Target, shikimate kinase from Pseudomonadota: MLESNNIILIGPMGAGKTTIGKQLAKKLSKQFYDSDYEIEQHTGADIPLIFELEGEEGFRKRETQVLSELVSLKNIVLSTGGGAVMEPDNRKMLADNGIIIYLKSTAEKLFSRTTGDKRRPLLQTDDRLSKIKKILEEREHVYISLANEIIDTQELSIKQITQRIIELIK

Starting minibinder, 85 residues: MRRRRRRRRRYEFSADPKEAFLEKALKNFKEDSESGGVEERVKELKRLRDILEKHRKKSKGNKEYSEAFEKVIKRVDEIIKQFEQ

Folding the sequences together gives this model.
């Protein structure tokens, strides 16, 4: 763990993992990786197509393979897919190979960050907030149990979150 | 293995990774339907065709991506024709 010098960001889509991860990597002179991006680069296909042709099971196998390659690197910041922690093999690989930070937000904040233009009428998205709440209900105990550090991002800017992470890992 | 996954293979440099992925998907669909009769095989191939066509339409702004779908769709259509005579 200490030998790898890796920082691993976990949390659902909309938590800011990619944006915060890039800033963190820059400030700490680490390489940044996003596992979903790497899956798409390896296949030449976007994630929706992978799901349609290979199912969730096929995607999860590719995710585990990509994660195994990424955690073998040293001195990186890794942004993980929101569902990656649900596989036990992934949890072990992540826990063994870096400091894990859960970027925590409320369902409402995640909903607003993933909506685009919030001034448009909302009738079409009540189902989406419920889905986000359900995802958190199913996954948050795993994020909390796996994480070495939890950062509540609700009222913090990207700069503040990044600086807080730097102070925590010293 | 780590270097191969980060750097694209040289022979795949002349072949589109998207095309290789789609061709593997066709192979898997064919193998998954081998236990069924002709009607089930044709049904599964038509389902694959529908998925490919849906994504080809989304990719019309990217000529190389669209061409990969077109190639595999043609092969799917040829296989269906062979079963239907």
């Amino acid at each position: 763990m200490l030998e790898s010098n890796n920082i691993i960001l976990i949390g659902p889509m909309g938590a800011g993992k990619t944006t915060i991860g890039k800033q963190l990597a820059k400030k700490l002179s680490k390489q940044f990786y996003d596992s979903d991006y790497e899956i798409e680069q390896h296949t030449g296909a976007d994630i929706p197509l992978i799901f349609e042709l290979e199912g969730e099971e096929g995607f999860r196998k590719r995710e585990t393979q990509v994660l195994s390659e990424l955690v073998s690197l040293k001195n990186i910041v890794l942004s993980t897919g929101g569902g990656a922690v649900m596989e036990p093999d992934n949890r072990k690989m992540l826990a063994d190979n870096g400091i894990i930070i859960y970027l925590k937000s409320t369902a409402e904040k995640l909903f607003s960050r993933t909506t685009g233009d919030k001034r448009r009428p909302l009738l079409q998205t009540d189902d989406r907030l419920s889905k986000i709440k359900k995802i958190l209900e199913e996954r948050e105990h795993v994020y909390i149990s796996l994480a070495n550090e939890i950062i509540d991002t609700q009222e913090l800017s990207i700069k503040q979150i990044t600086q807080r992470i730097i102070e925590l890992i010293k | 293995m780590r270097r191969r996954r980060r750097r694209r293979r040289r022979y795949e440099f002349s072949a589109d990774p998207k095309e290789a992925f789609l061709e593997k998907a066709l192979k898997n669909f064919k193998e998954d339907s081998e236990s069924g009769g002709v009607e089930e095989r044709v049904k599964e191939l038509k389902r694959l065709r529908d998925i490919l066509e849906k994504h080809r339409k989304k990719s019309k702004g990217n000529k190389e991506y669209s061409e990969a779908f077109e190639k595999v769709i043609k092969r799917v259509d040829e296989i269906i024709k062979q079963f239907e005579q």

The site on the target comprised helical residues His42, Thr43, Pro48, Leu49, Ile50, Glu52, Leu53, Glu54 and Arg62, plus the loop from Gly44 to Asp46. All structures and effects on binding were computed, not measured. Each mutant changed only the binder and was compared with the parent sequence, the best design up to that point.

## Mutant 1: His55Ile

His55, in binder helix 2, lay against target Pro48, Leu49 and Glu52 and hydrogen-bonded to Glu52. Carrying His55Ile, the binder was predicted to be much weaker than the parent sequence, which was kept. No reliable complex emerged. Isoleucine cannot hydrogen-bond through its side chain, and its branched shape may have fitted poorly where the flat ring had been.

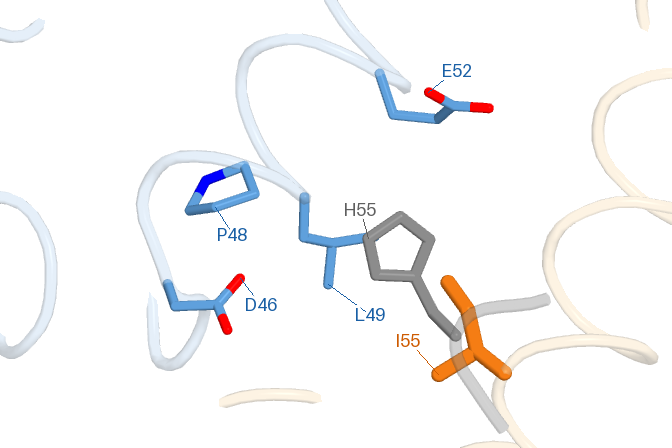
His55Ile near target Asp46, Pro48, Leu49 and Glu52, with the old side chain gray, the new one orange and target residues blue. The close-ups each come from a single predicted structure, whose polar contacts are dashed; the description keeps to bonds found in a majority of the models.

## Mutant 2: Lys54Arg, Arg75Lys

Lys54, in helix 2, formed a salt bridge with target Glu52, while Arg75, in helix 3, had no stable contact. The pair improved predicted affinity, and both changes entered the parent sequence. Arg54 retained the bridge, and Lys75 stayed off the target. Arginine's broad guanidinium group may have engaged the carboxylate better, though neither change was tested alone.

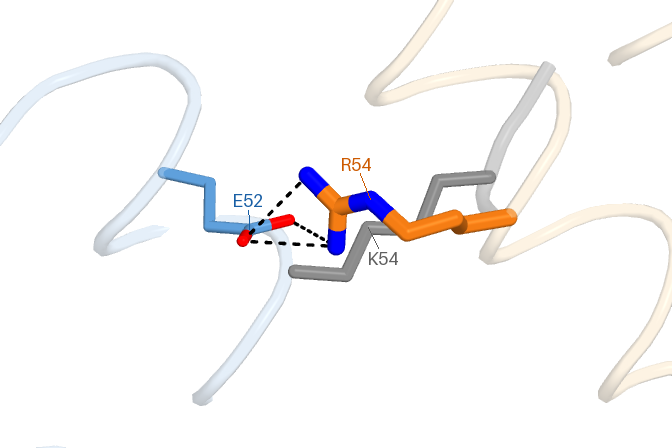
Lys54Arg beside target Glu52.

## Mutant 3: Arg7Val

Arg7, in the binder's N-terminal loop, had no lasting hold on the target. Put simply, Arg7Val was expected to stick about as before, and was not kept. Valine made no contact either, so this charge seemed dispensable.

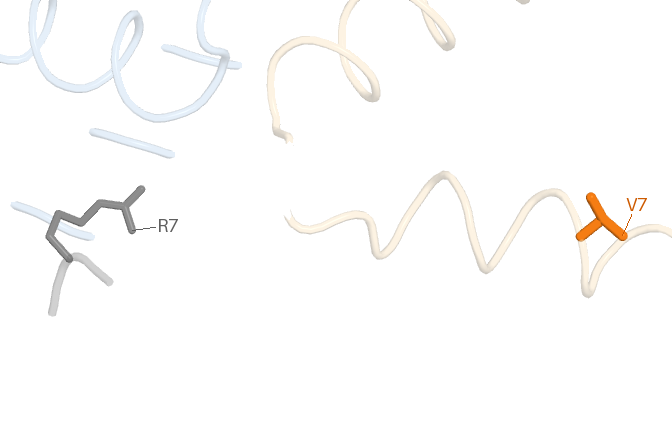
Arg7Val, with the old binder laid onto the new pose and no target residue close enough to draw.

## Mutant 4: Arg10Lys

Arg10, in the same loop, also lacked a steady partner. The Arg10Lys mutant looked like a wash in the prediction, and was dropped. Lysine preserved the charge and likewise stayed clear of the target.

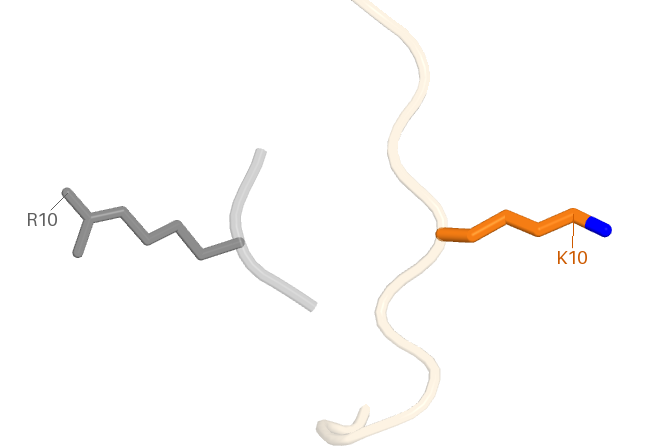
Arg10Lys, with the old binder overlaid on the new pose and no target residue in drawing range.

## Mutant 5: Arg54Gln

Binder Arg54 was salt-bridged to target Glu52. With Arg54Gln, the binder was predicted to be weaker, so arginine stayed. Gln54 made no stable contact, suggesting that a neutral polar group could not stand in for the positive charge.

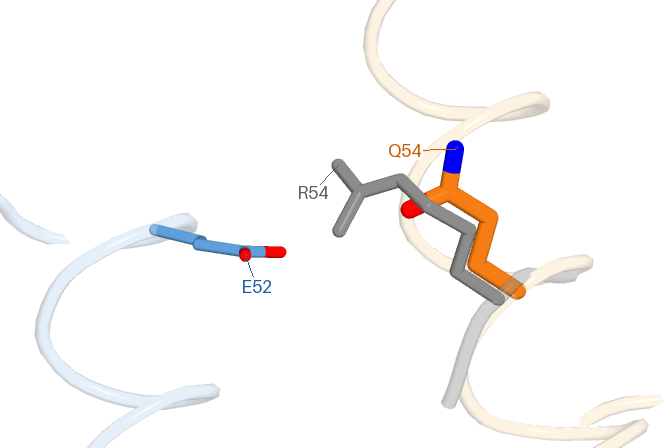
Arg54Gln beside target Glu52.

## Mutant 6: Ala25Met, Arg54Leu

Ala25, in helix 1, rested on target Leu53, and Arg54 paired with target Glu52. These changes sharply weakened predicted affinity and were discarded. The binder found no convincing placement. Leucine could not form the salt bridge, and methionine may have crowded a space suited to alanine, but their shares were not separable.

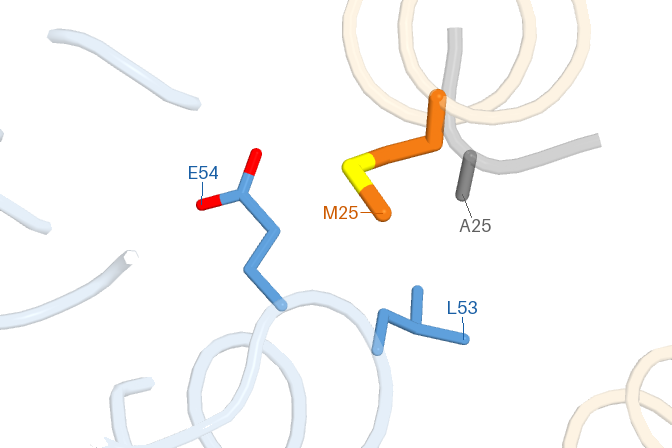
Ala25Met near target Leu53 and Glu54.

## Mutant 7: Phe21His, Tyr65His

Phe21, in helix 1, nestled among target Thr43, Ala45, Leu49, Ile50, Leu53, Glu54 and Arg62. Tyr65, in helix 3, only grazed target Gly44, Ala45, Asp46 and Leu49. The double change was expected to make the binder stick far less tightly, and was rejected. The complex could not be modelled with confidence. A polar ring in Phe21's largely hydrophobic pocket was the likelier cause, although Tyr65His may have contributed.

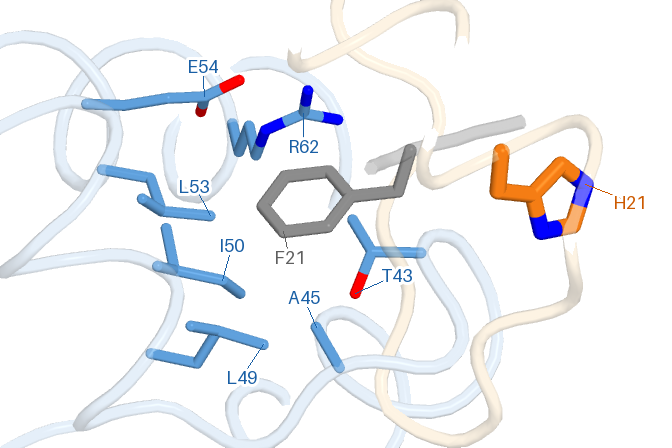
Phe21His, laid onto the earlier pose, among target Thr43, Ala45, Leu49, Ile50, Leu53, Glu54 and Arg62.

## Mutant 8: Lys18Phe

Lys18, in helix 1, leaned on target Gly44. The Lys18Phe mutant looked like a large improvement in predicted binding and became the parent sequence. Phe18 covered target Gly44, Ala45 and Leu49, and binder Tyr65 gained a hydrogen bond to the Gly44 backbone. This uncharged patch offered lysine no ionic partner, whereas an aromatic ring could plausibly lie across it and shield it from water.

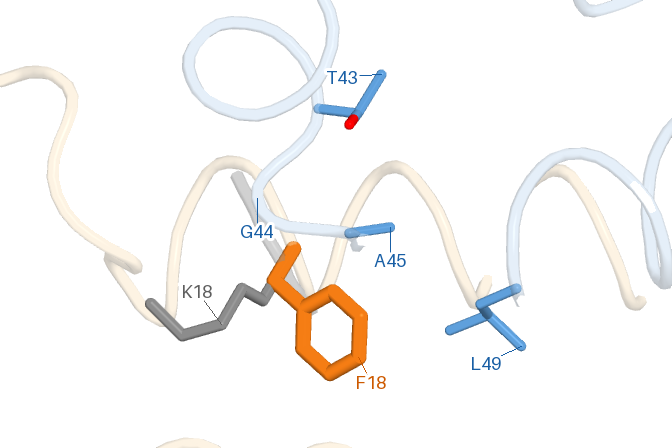
Lys18Phe near target Thr43, Gly44, Ala45 and Leu49.

## Mutant 9: Glu12Gln, Ile51Leu

Glu12, in the loop, had no steady contact, while Ile51, in helix 2, sat against target Glu52 and Leu53. Carrying both changes, the binder was predicted to be much weaker, and neither was kept. Gln12 stayed free and Leu51 touched the same residues, but binder Phe29 lost target Leu53 and binder His55 lost target Pro48. Leucine's different branching may have disturbed the neighboring packing, though it was not tested without Glu12Gln.

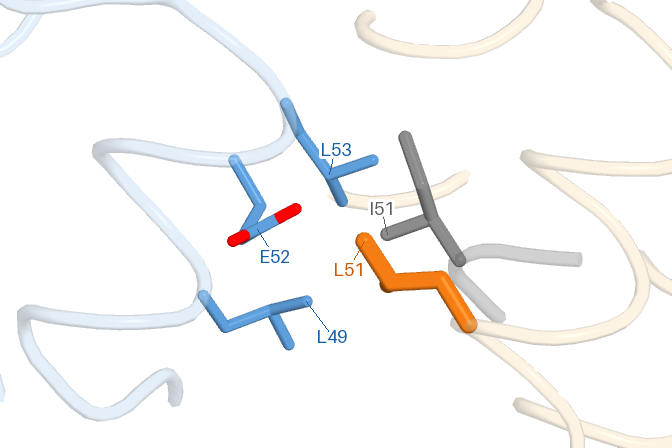
Ile51Leu near target Leu49, Glu52 and Leu53.

## Mutant 10: Ile51His

Binder Ile51 again started against target Glu52 and Leu53. Ile51His greatly reduced predicted affinity, so isoleucine remained. No dependable binding mode appeared. Taken with the leucine mutant, this suggested that the position needed isoleucine's shape as well as its hydrophobicity.

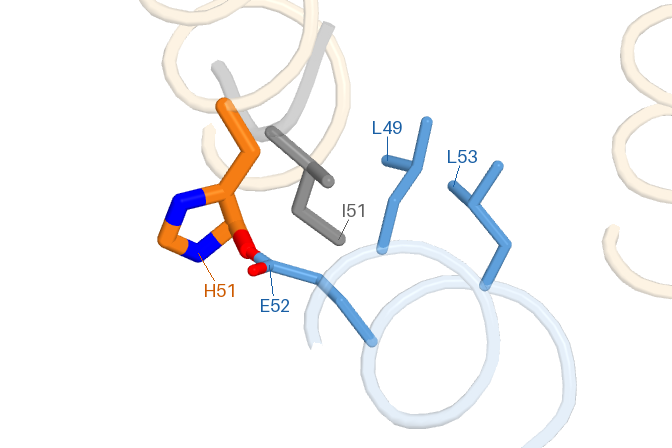
Ile51His near target Leu49, Glu52 and Leu53.

## Mutant 11: Ser14Leu, Pro17Asn

Ser14, in the loop, had no regular partner, and Pro17, in helix 1, brushed target His42 and Thr43. Together the changes were expected to leave the binder sticking much as before, and were not adopted. Leu14 met target Gln41, while Asn17 touched target His42 and hydrogen-bonded to the backbone of Gln41 and His42. Binder Arg10 also gained hydrogen bonds to target Tyr37 and Gln41. These peripheral bonds may merely have replaced bonds to water.

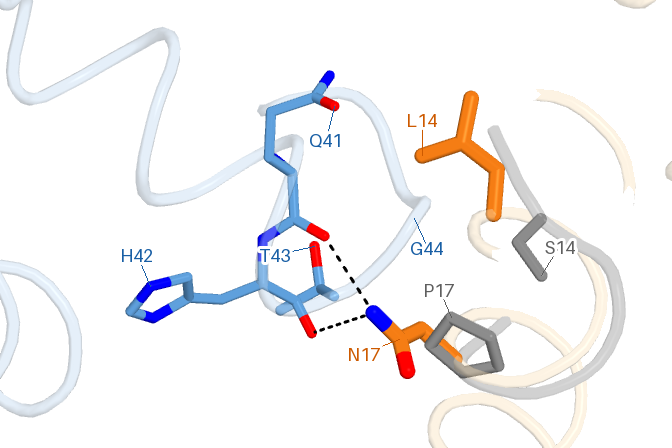
Pro17Asn and Ser14Leu near target Gln41, His42, Thr43 and Gly44.

## Mutant 12: Phe18His, Phe69Val

Phe18 covered target Gly44, Ala45 and Leu49, and Phe69, in helix 3, also pressed on Leu49. The mutant looked like a large step backward in the prediction and was set aside. Its placement on the target was uncertain. One ring became polar and the other gave way to a small side chain, probably eroding the hydrophobic cover over Leu49, and either could have been responsible.

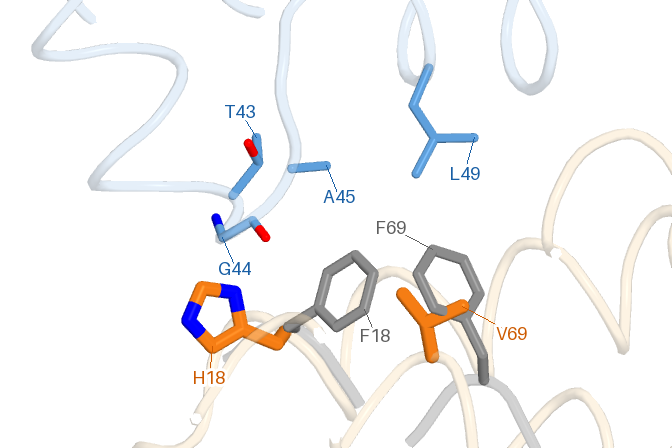
Phe18His and Phe69Val near target Thr43, Gly44, Ala45 and Leu49.

## Mutant 13: Arg8Trp, Phe13Thr

Loop residues Arg8 and Phe13 both lacked stable contacts. With these changes, the binder was predicted to be about as strong as the parent sequence, which was retained. The pose shifted and Trp8 reached target His42, Glu69 and Leu70, while Thr13 stayed unengaged. The contacts did not explain why the added packing brought no gain.

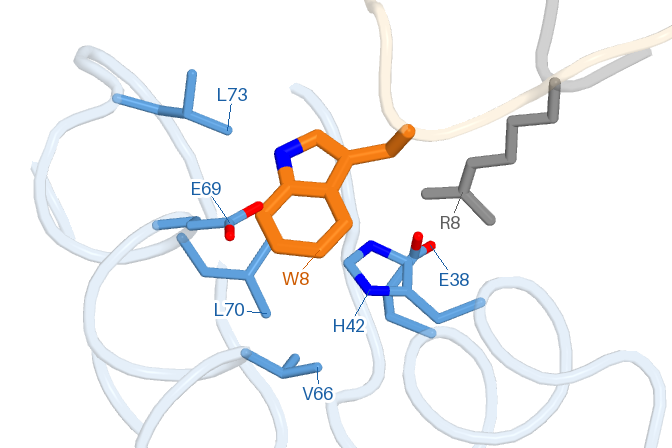
Arg8Trp near target Glu38, His42, Val66, Glu69, Leu70 and Leu73, with the old binder laid onto the new pose.

## Mutant 14: Tyr65Met, Phe83Leu

In helix 3, Tyr65 hydrogen-bonded to the backbone of target Gly44, and Phe83 had no steady contact. The pair left predicted affinity about as it was and was not carried forward. Met65 only skimmed Gly44, and Leu83 stayed away. The hydrogen bond thus seemed expendable, pointing to Phe18's own packing as the main source of its earlier gain.

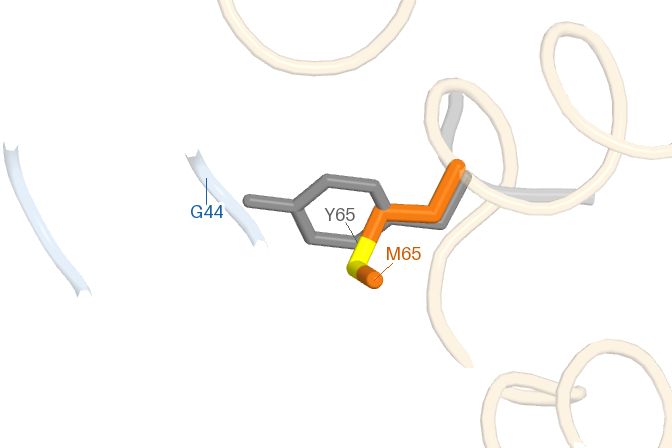
Tyr65Met beside target Gly44.

## Mutant 15: Glu70Asn

Binder Glu70, in helix 3, did not engage the target. In short, Glu70Asn was expected to stick about as tightly as before, and was dropped. The pose moved, but Asn70 found no partner, so the lost charge apparently mattered little.

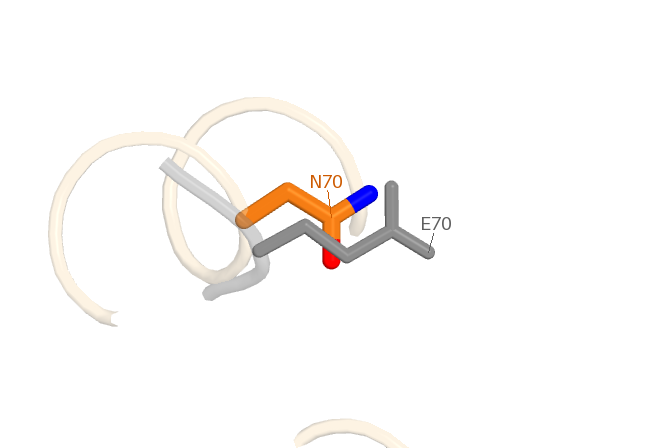
Glu70Asn, with no target residue near enough to draw.

## Mutant 16: Phe13Asn

Phe13, in the binder's loop, made no persistent contact. The Phe13Asn mutant looked like a draw in the prediction, and the parent sequence stood. Asparagine made none either, consistent with the earlier tolerance of threonine here.

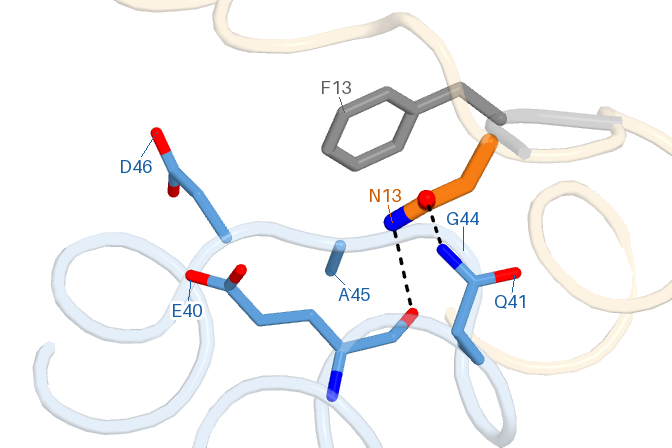
Phe13Asn near target Glu40, Gln41, Gly44, Ala45 and Asp46.

## Mutant 17: Phe21Asp, Phe69Met

Phe21 filled the pocket around target Leu49, Ile50 and Leu53, and Phe69 lay on Leu49. Carrying both changes, the binder was predicted to be far weaker, and they were rejected. No credible complex formed. Like histidine before it, aspartate probably suited the hydrophobic pocket poorly, with the added cost of a charge near target Glu54. The part played by Phe69Met remained unresolved.

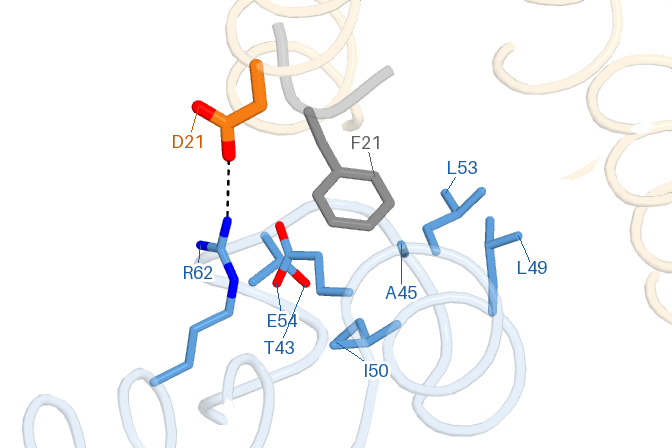
Phe21Asp among target Thr43, Ala45, Leu49, Ile50, Leu53, Glu54 and Arg62.

## Mutant 18: Tyr11Glu

Tyr11, in the binder's loop, had no settled contact. Tyr11Glu left predicted affinity essentially unchanged and was not kept. Glutamate also stayed off the target, which probably explained why so different a side chain was tolerated.

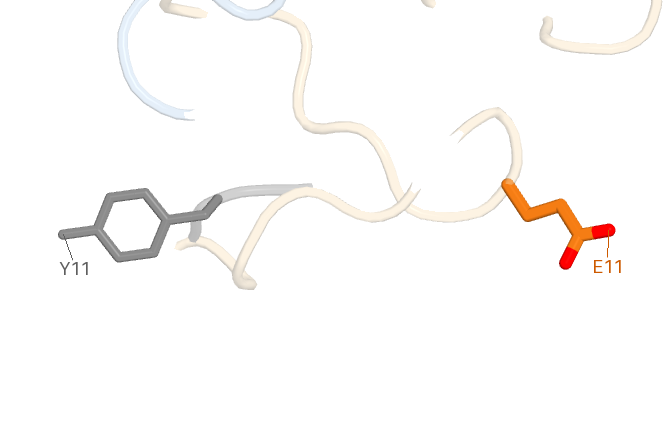
Tyr11Glu, with the old binder superposed on the new pose and no target residue close enough to show.

## Final design and the target's preferences

The best design carried Lys18Phe, Lys54Arg and Arg75Lys. It was predicted to bind far better than the start, through a confidently modelled interface.

Final sequence: MRRRRRRRRRYEFSADPFEAFLEKALKNFKEDSESGGVEERVKELKRLRDILERHRKKSKGNKEYSEAFEKVIKKVDEIIKQFEQ

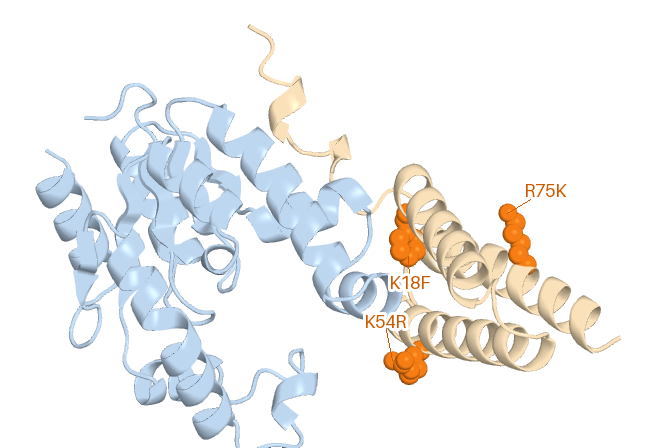
The final complex, with the target pale blue, the binder pale orange and side chains differing from the start shown as orange spheres.

The predictions favored hydrophobic cover over the target's Gly44 to Leu53 stretch. On the binder, that meant Phe18 across target Gly44, Ala45 and Leu49, Phe21 in the adjoining pocket, Phe69 on Leu49, and Ala25, Phe29 and Ile51 against Leu53. The evidence was cleanest for positions 18 and 51, since positions 21, 25 and 69 were changed only in pairs and 29 not at all. At target Glu52, the predictions favored a positive charge from binder position 54, probably best supplied by arginine, and a hydrogen bond from His55.

They disfavored polar or charged replacements at binder positions 18, 21 and 51, loss of the salt bridge, and isoleucine at 55. Even leucine at 51 or added bulk at 25 looked risky. Changes in the N-terminal loop and extra contacts at the rim brought no predicted gain.